Student: The target is a RES domain-containing protein from Bacteroidota, with this sequence: MEVFRIVHNKWSNQLTASGLPARWNSAGIFMIYTASSISLACLENIVHMGSLDLVKPFVTMVISIPDDIKIKELTVKSLPDGWSQTGEIAYLKCRSFGDKWAENAETAILKVPSAIVPFESNYLINPSHPDFYKISIVNEEQFSFDQRI

The starting design is a 66-residue minibinder: QEKREVDFDDPESIYEAFEALKNGEPVASEIDVRALAELLRAQGVDMDDRDEAIERLEDMRDRQRQ

Predicted complex (target, then binder):
Amino acid sequence: MEVFRIVHNKWSNQLTASGLPARWNSAGIFMIYTASSISLACLENIVHMGSLDLVKPFVTMVISIPDDIKIKELTVKSLPDGWSQTGEIAYLKCRSFGDKWAENAETAILKVPSAIVPFESNYLINPSHPDFYKISIVNEEQFSFDQRI
Amino acid sequence: QEKREVDFDDPESIYEAFEALKNGEPVASEIDVRALAELLRAQGVDMDDRDEAIERLEDMRDRQRQ
């Protein structure tokens, strides 16, 4: 299957995580965030950007997950109420699942609902999992945000 | 007592939180801020060099964005 990540051109040839805290990970827990579609990846970038960020050079990474890679899935029904909200309480709810999954190396991939479009999914990649080497960037395409954004 | 809020999308806000903790000031999300400081130190960043720390945090933000 293919998943998508829109990143600054500087990082387009690397599947790496920064260690910054996010919805599903505490600071220092490494996860690579991808989206089930290019449009979802675009929307998720927009919610974190100011107007000056939109003029930077971006690349869409097309990432292949082989069919034999085990994927753990979290569904909306399995998550506590309020998980998709912004703020520290919502992030703590999500991180209770994400940090445990990453630290225990349960699977290479965790499929989670998108906080922005909950019927769609993000695929979180653990770069420390033994199967990580099987996951690869298979295409890169220049990406530009529409000027009307 | 009011805690300093931290915007993890803003490298300057993060660095101000590092300085606040160094000075004994209360910081929201203190566990994350301390973990980030340790991560930067482990990467060889001079935490007393504001420009070096900000540059590394900007690289991390640009890498993280999604």

Where do the two meet?

Tutor: All the structures and binding effects here come from computational prediction rather than measurement. The binder's second helix lies against target loop residues G19, L20, P21, A27 and F30. Its third helix meets the target's T16 to S18 and L20, along with R5, H8, K10 and W11. From a binder loop, F8 rests on the target's P21 and D9 hydrogen-bonds to the target's H48. Each design is made from, and compared with, the best one so far, which we call the template.

Student: What does L39E do in the binder's second helix?

Tutor: It is expected to hurt binding badly. The leucine rests against the target's G19 and F30, whereas glutamate only grazes F30. A glycine and an aromatic ring offer little to compensate a charge, so this patch probably suits a nonpolar partner. The starting design remains the template.

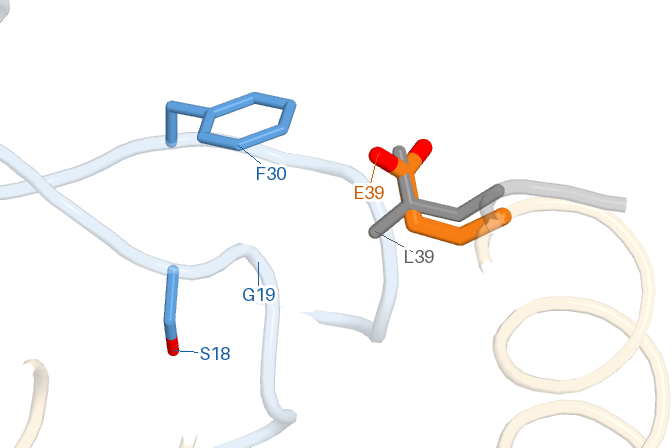
L39E near target S18, G19 and F30, with the old side chain gray, the new one orange and the target's residues blue. Here and below, any dashes link polar atoms that lie close in one sampled model; a bond that most other predictions lack is treated as absent in the text.

Student: And D32S, earlier in that helix?

Tutor: That is expected to hurt. The aspartate sits against the target's P21 and A27, hydrogen-bonds to the A27 backbone and forms a salt bridge with the target's R95. Serine, shorter and neutral, hardly reaches A27 or R95. New hydrogen bonds elsewhere apparently cannot repay the loss, so D32 stays.

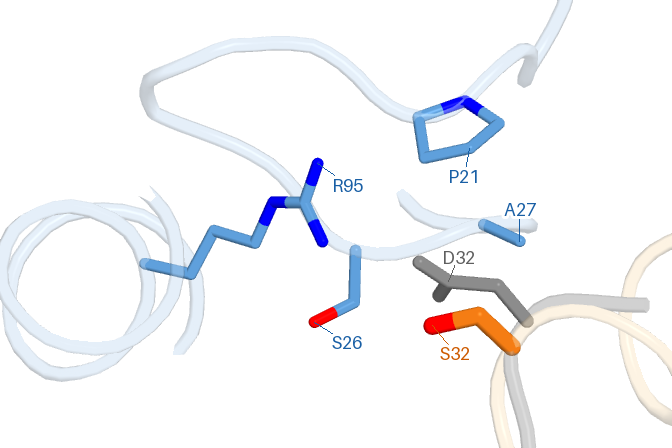
D32S beside target P21, S26, A27 and R95.

Student: In the third helix, how does R63F fare?

Tutor: The substitution is expected to hurt a great deal. Like arginine, phenylalanine lies against the target's W11, T16, A17 and S18, and its backbone still bonds to the target's R5. The hydrogen bond to the A17 backbone disappears, however. A rigid, nonpolar ring may sit poorly among these polar groups, even with a tryptophan nearby.

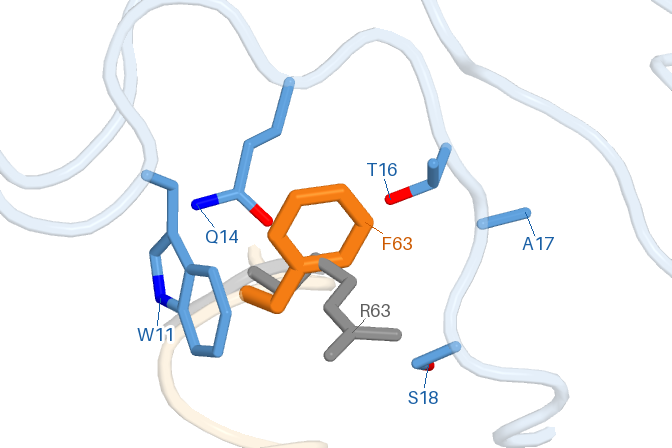
R63F among target W11, Q14, T16, A17 and S18.

Student: What about A35L in the second helix?

Tutor: Predicted binding is about the same. Alanine sits against the target's A27, while leucine only brushes it. The longer side chain seems to find no extra surface to cover, and it is not carried forward.

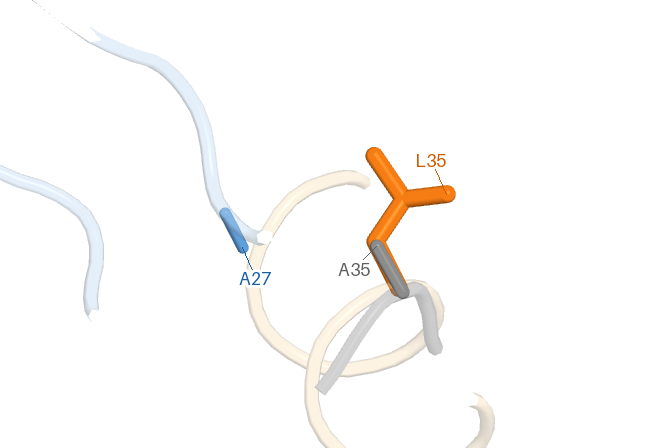
A35L next to target A27.

Student: And its neighbour, with L36W?

Tutor: Little change is expected. Tryptophan keeps the leucine's contact with the target's L20 and adds P21, and salt bridges form elsewhere to the target's D53 and K56. Meanwhile, the binder's F8 loses its contact with P21, and the binder's D32 lets go of the target's A27. Gains and losses plausibly cancel, and the template keeps L36.

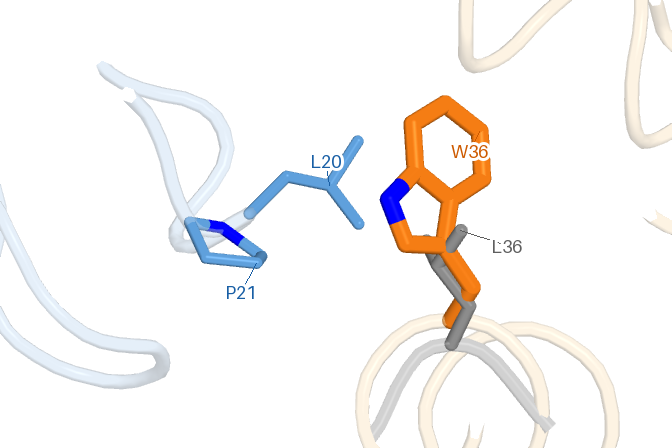
L36W near target L20 and P21, with the old binder laid onto the new pose.

Student: What happens with M60Q in the third helix?

Tutor: It is expected to hurt. Both side chains lie against the target's S18 and L20, so the contacts alone do not explain it. Perhaps methionine's nonpolar chain suits L20 better than an amide, which pays a price for leaving water. Methionine stays.

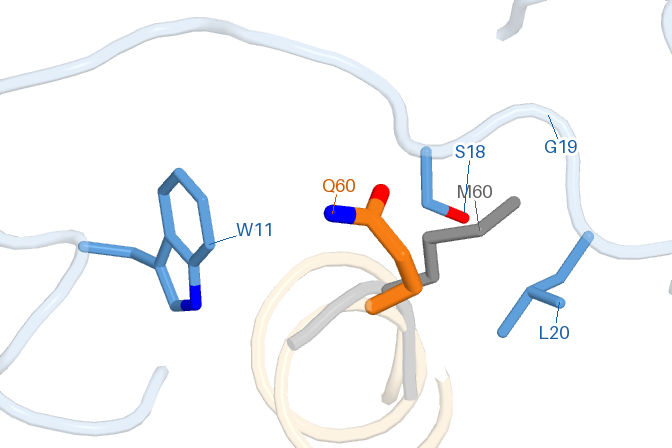
M60Q beside target W11, S18, G19 and L20.

Student: Suppose binder position 63 gets a small side chain, R63S?

Tutor: That is expected to make no real difference. Serine keeps the backbone hydrogen bond to the target's R5 and the contact with W11, but gives up the target's T16, A17 and S18. Arginine's reach therefore looks dispensable, and the lost A17 bond alone is unlikely to explain the phenylalanine result. The template is unchanged.

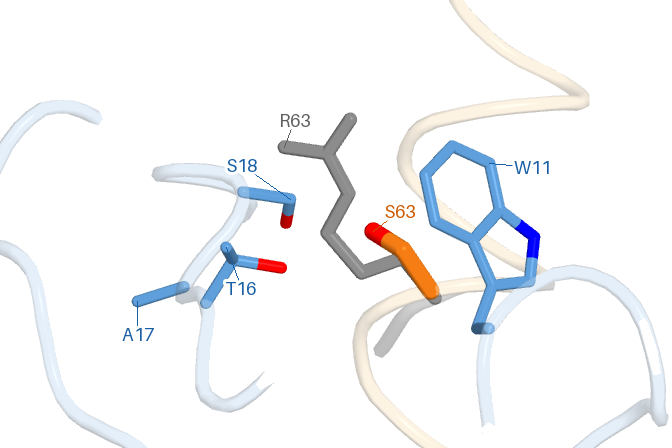
R63S with target W11, T16, A17 and S18.

Student: How about A35V, back in the second helix?

Tutor: This one is expected to help. Valine rests on the target's A27 just as alanine does, so no new partner accounts for the gain. Its short, branched side chain may fill the space close to the helix more snugly than alanine, while leucine carries its bulk farther out. The A35V design becomes the template.

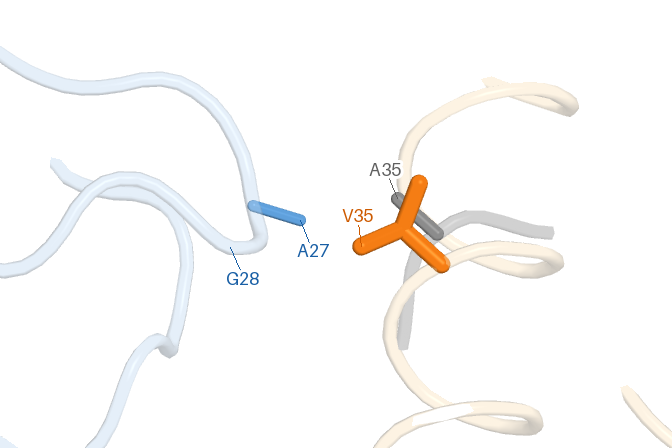
A35V beside target A27 and G28.

Student: On that template, what does Q64K do at the end of the third helix?

Tutor: It is expected to hurt severely. Glutamine hydrogen-bonds to the target's S18 while lying against L20. Lysine keeps L20, reaches the target's A22 and makes hydrogen bonds with its R5 and P21, but drops the S18 bond. The binder's M60 also loses its backbone bond to S18. The new contacts seem a poor exchange for those with that serine, so Q64 stays.

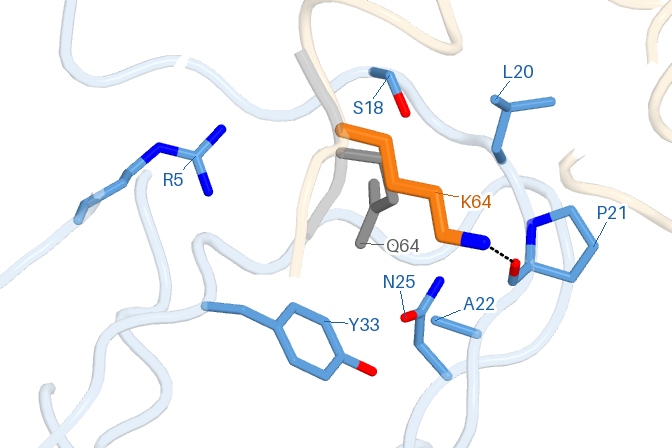
Q64K among target R5, S18, L20, P21 and A22.

Student: And D62Y in the same helix?

Tutor: Tyrosine is expected to hurt here. It retains the aspartate's contact with the target's H8 and adds packing and hydrogen bonds with the target's D53 and K56. Elsewhere, alongside some gains, the binder's E58 comes near the like-charged D53, and its R63 loses the bond to the target's A17. Those costs might outweigh the additions, and the substitution is dropped.

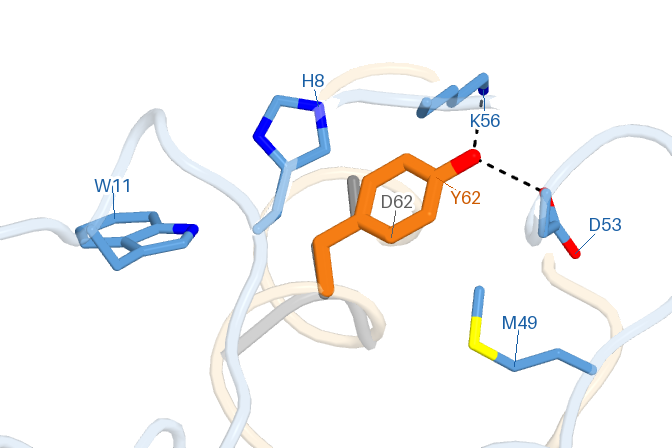
D62Y near target H8, W11, M49, D53 and K56.

Student: What about R65D, in the loop after that helix?

Tutor: Reversing that charge is expected to hurt. In this template the arginine only skims the target's R5, I6 and N45, and aspartate's contacts are similarly faint. The binder's M60 and R63 lose hydrogen bonds to the target's S18 and T16, respectively, so the harm may be indirect. R65 stays.

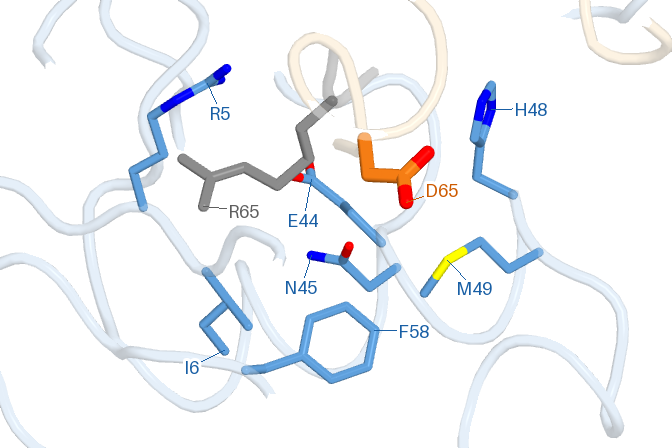
R65D near target R5, I6, N45, M49 and F58.

Student: How does leucine do at binder position 62, as D62L?

Tutor: It is expected to leave binding much as it is. Leucine touches the target's H8, as aspartate does. The binder's E58 and R61 gain salt bridges to the target's K56 and D53, while its R63 loses the bond to the target's A17. A negative charge seems unnecessary at 62, but the template keeps the aspartate.

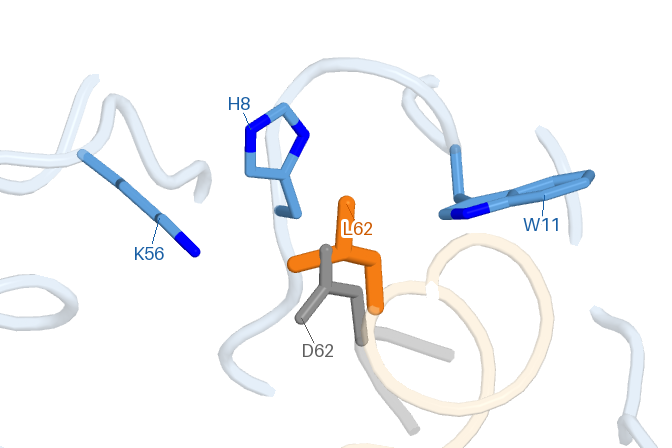
D62L beside target H8, W11 and K56.

Student: And leucine two places along, Q64L?

Tutor: There it is expected to hurt greatly. Leucine nestles against the target's L20, A22 and Y33, but its side chain cannot make glutamine's hydrogen bond to S18. The binder's R63 also loses its bond to the target's T16. Added nonpolar contact apparently cannot replace the amide, and glutamine remains.

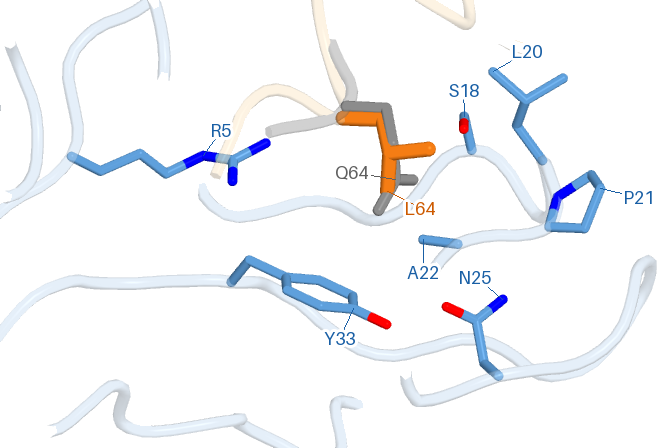
Q64L among target S18, L20, A22 and Y33.

Student: What if the binder's aspartate at 62 is trimmed, with D62A?

Tutor: That is expected to hurt, so it is not kept. Alanine still touches the target's H8, and the binder's R61 even gains a salt bridge to the target's D53, leaving the result unexplained by contacts. With leucine tolerated and both tyrosine and alanine disfavored, a medium size may matter more than charge.

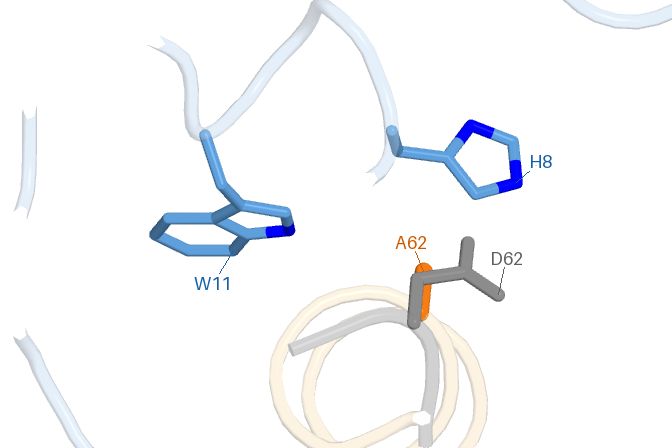
D62A next to target H8 and W11.

Student: What comes of reversing the charge at 63, with R63E?

Tutor: It is expected to help. Glutamate keeps arginine's backbone bond to the target's R5, its hydrogen bond to T16 and its packing against W11, A17 and S18. The bond to the A17 backbone goes, as does the contact between binder D62 and target H8, so the gain has no obvious source at these positions. A carboxylate may be a better partner for the T16 hydroxyl, or suit a region containing the target's positive R5 and K10. The template now carries A35V and R63E.

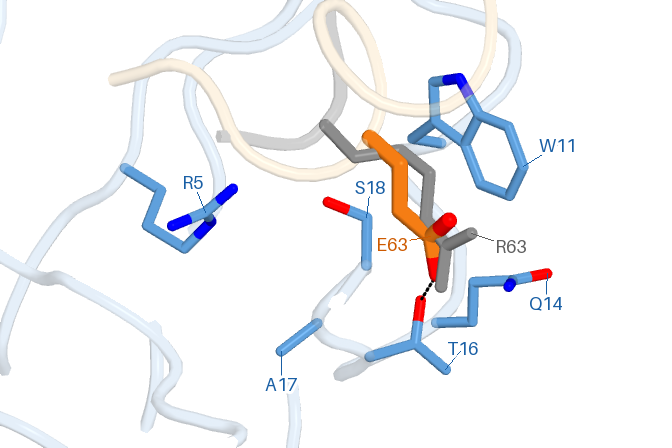
R63E among target R5, W11, T16, A17 and S18.

Student: With those in place, how does Q64I fare?

Tutor: Isoleucine is expected to hurt badly. In this template, glutamine hydrogen-bonds to the target's S18 side chain and to the backbones of its S18 and M31. Isoleucine lies against S18 and L20 and gains a backbone bond to the target's R5, but loses that network. The binder's L36 and Q66 also lose contacts. An amide can both donate and accept hydrogen bonds, which probably explains why lysine, leucine and isoleucine all fall short. Q64 stays.

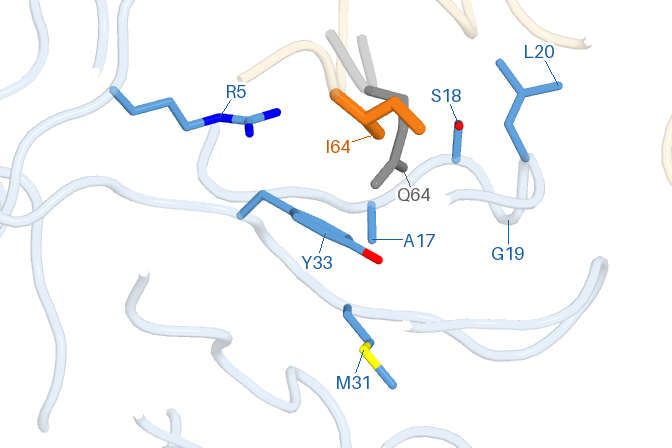
Q64I near target R5, S18, L20 and M31.

Student: And removing the side chain at 65, with R65G?

Tutor: No appreciable change is expected. Here the arginine rests on the target's M49, forms a salt bridge with D53 and bonds through its backbone to R5, while glycine makes only glancing contacts. Those losses do not explain an even result, although an exposed salt bridge on a flexible tail may be worth little. The template stands.

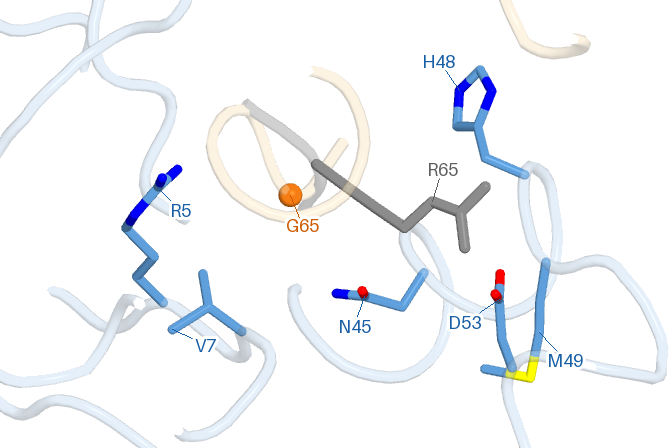
R65G near target R5, V7, N45, M49 and D53.

Student: Which design is best overall?

Tutor: The one carrying A35V and R63E. It is predicted to bind far better than the starting design, and its interface is modelled with confidence. Its sequence is: QEKREVDFDDPESIYEAFEALKNGEPVASEIDVRVLAELLRAQGVDMDDRDEAIERLEDMRDEQRQ

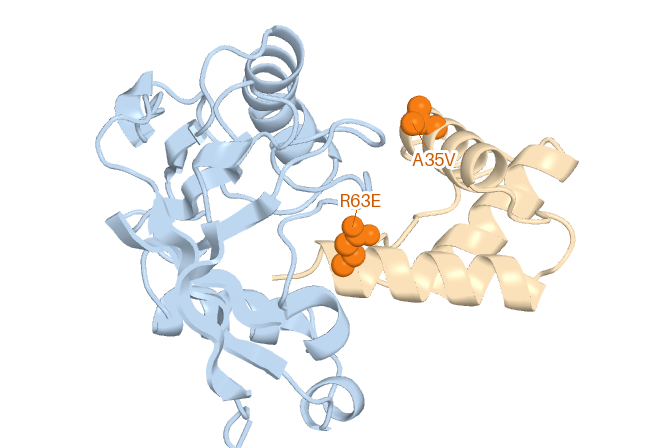
The whole final complex, with the target pale blue, the binder pale orange and the side chains changed by A35V and R63E as orange spheres.

Student: So what does this target want from a binder?

Tutor: The predictions favor specific hydrogen bonds around the target's S18, flanked by nonpolar packing along its G19, L20, P21 and A27. On the binder, that means glutamine at 64, bonding to the target's S18 and M31, with methionine at 60 and leucine at 39. Aspartate is favored at 32, where it pairs with the target's R95, and compact valine at 35. Position 36 accepts leucine or tryptophan. At 63, glutamate does best, and the polar alternatives arginine and serine both do far better than phenylalanine.

There is more freedom at 62, where medium-sized aspartate and leucine fare alike, and at 65, which tolerates glycine though aspartate is disfavored. Above all, the predictions argue against replacing the amide at 64, putting an acid at 39 or placing phenylalanine at 63. They also disfavor serine at 32, glutamine at 60, and tyrosine or alanine at 62. Matching the size and chemistry of each patch appears to count for more than touching additional target residues.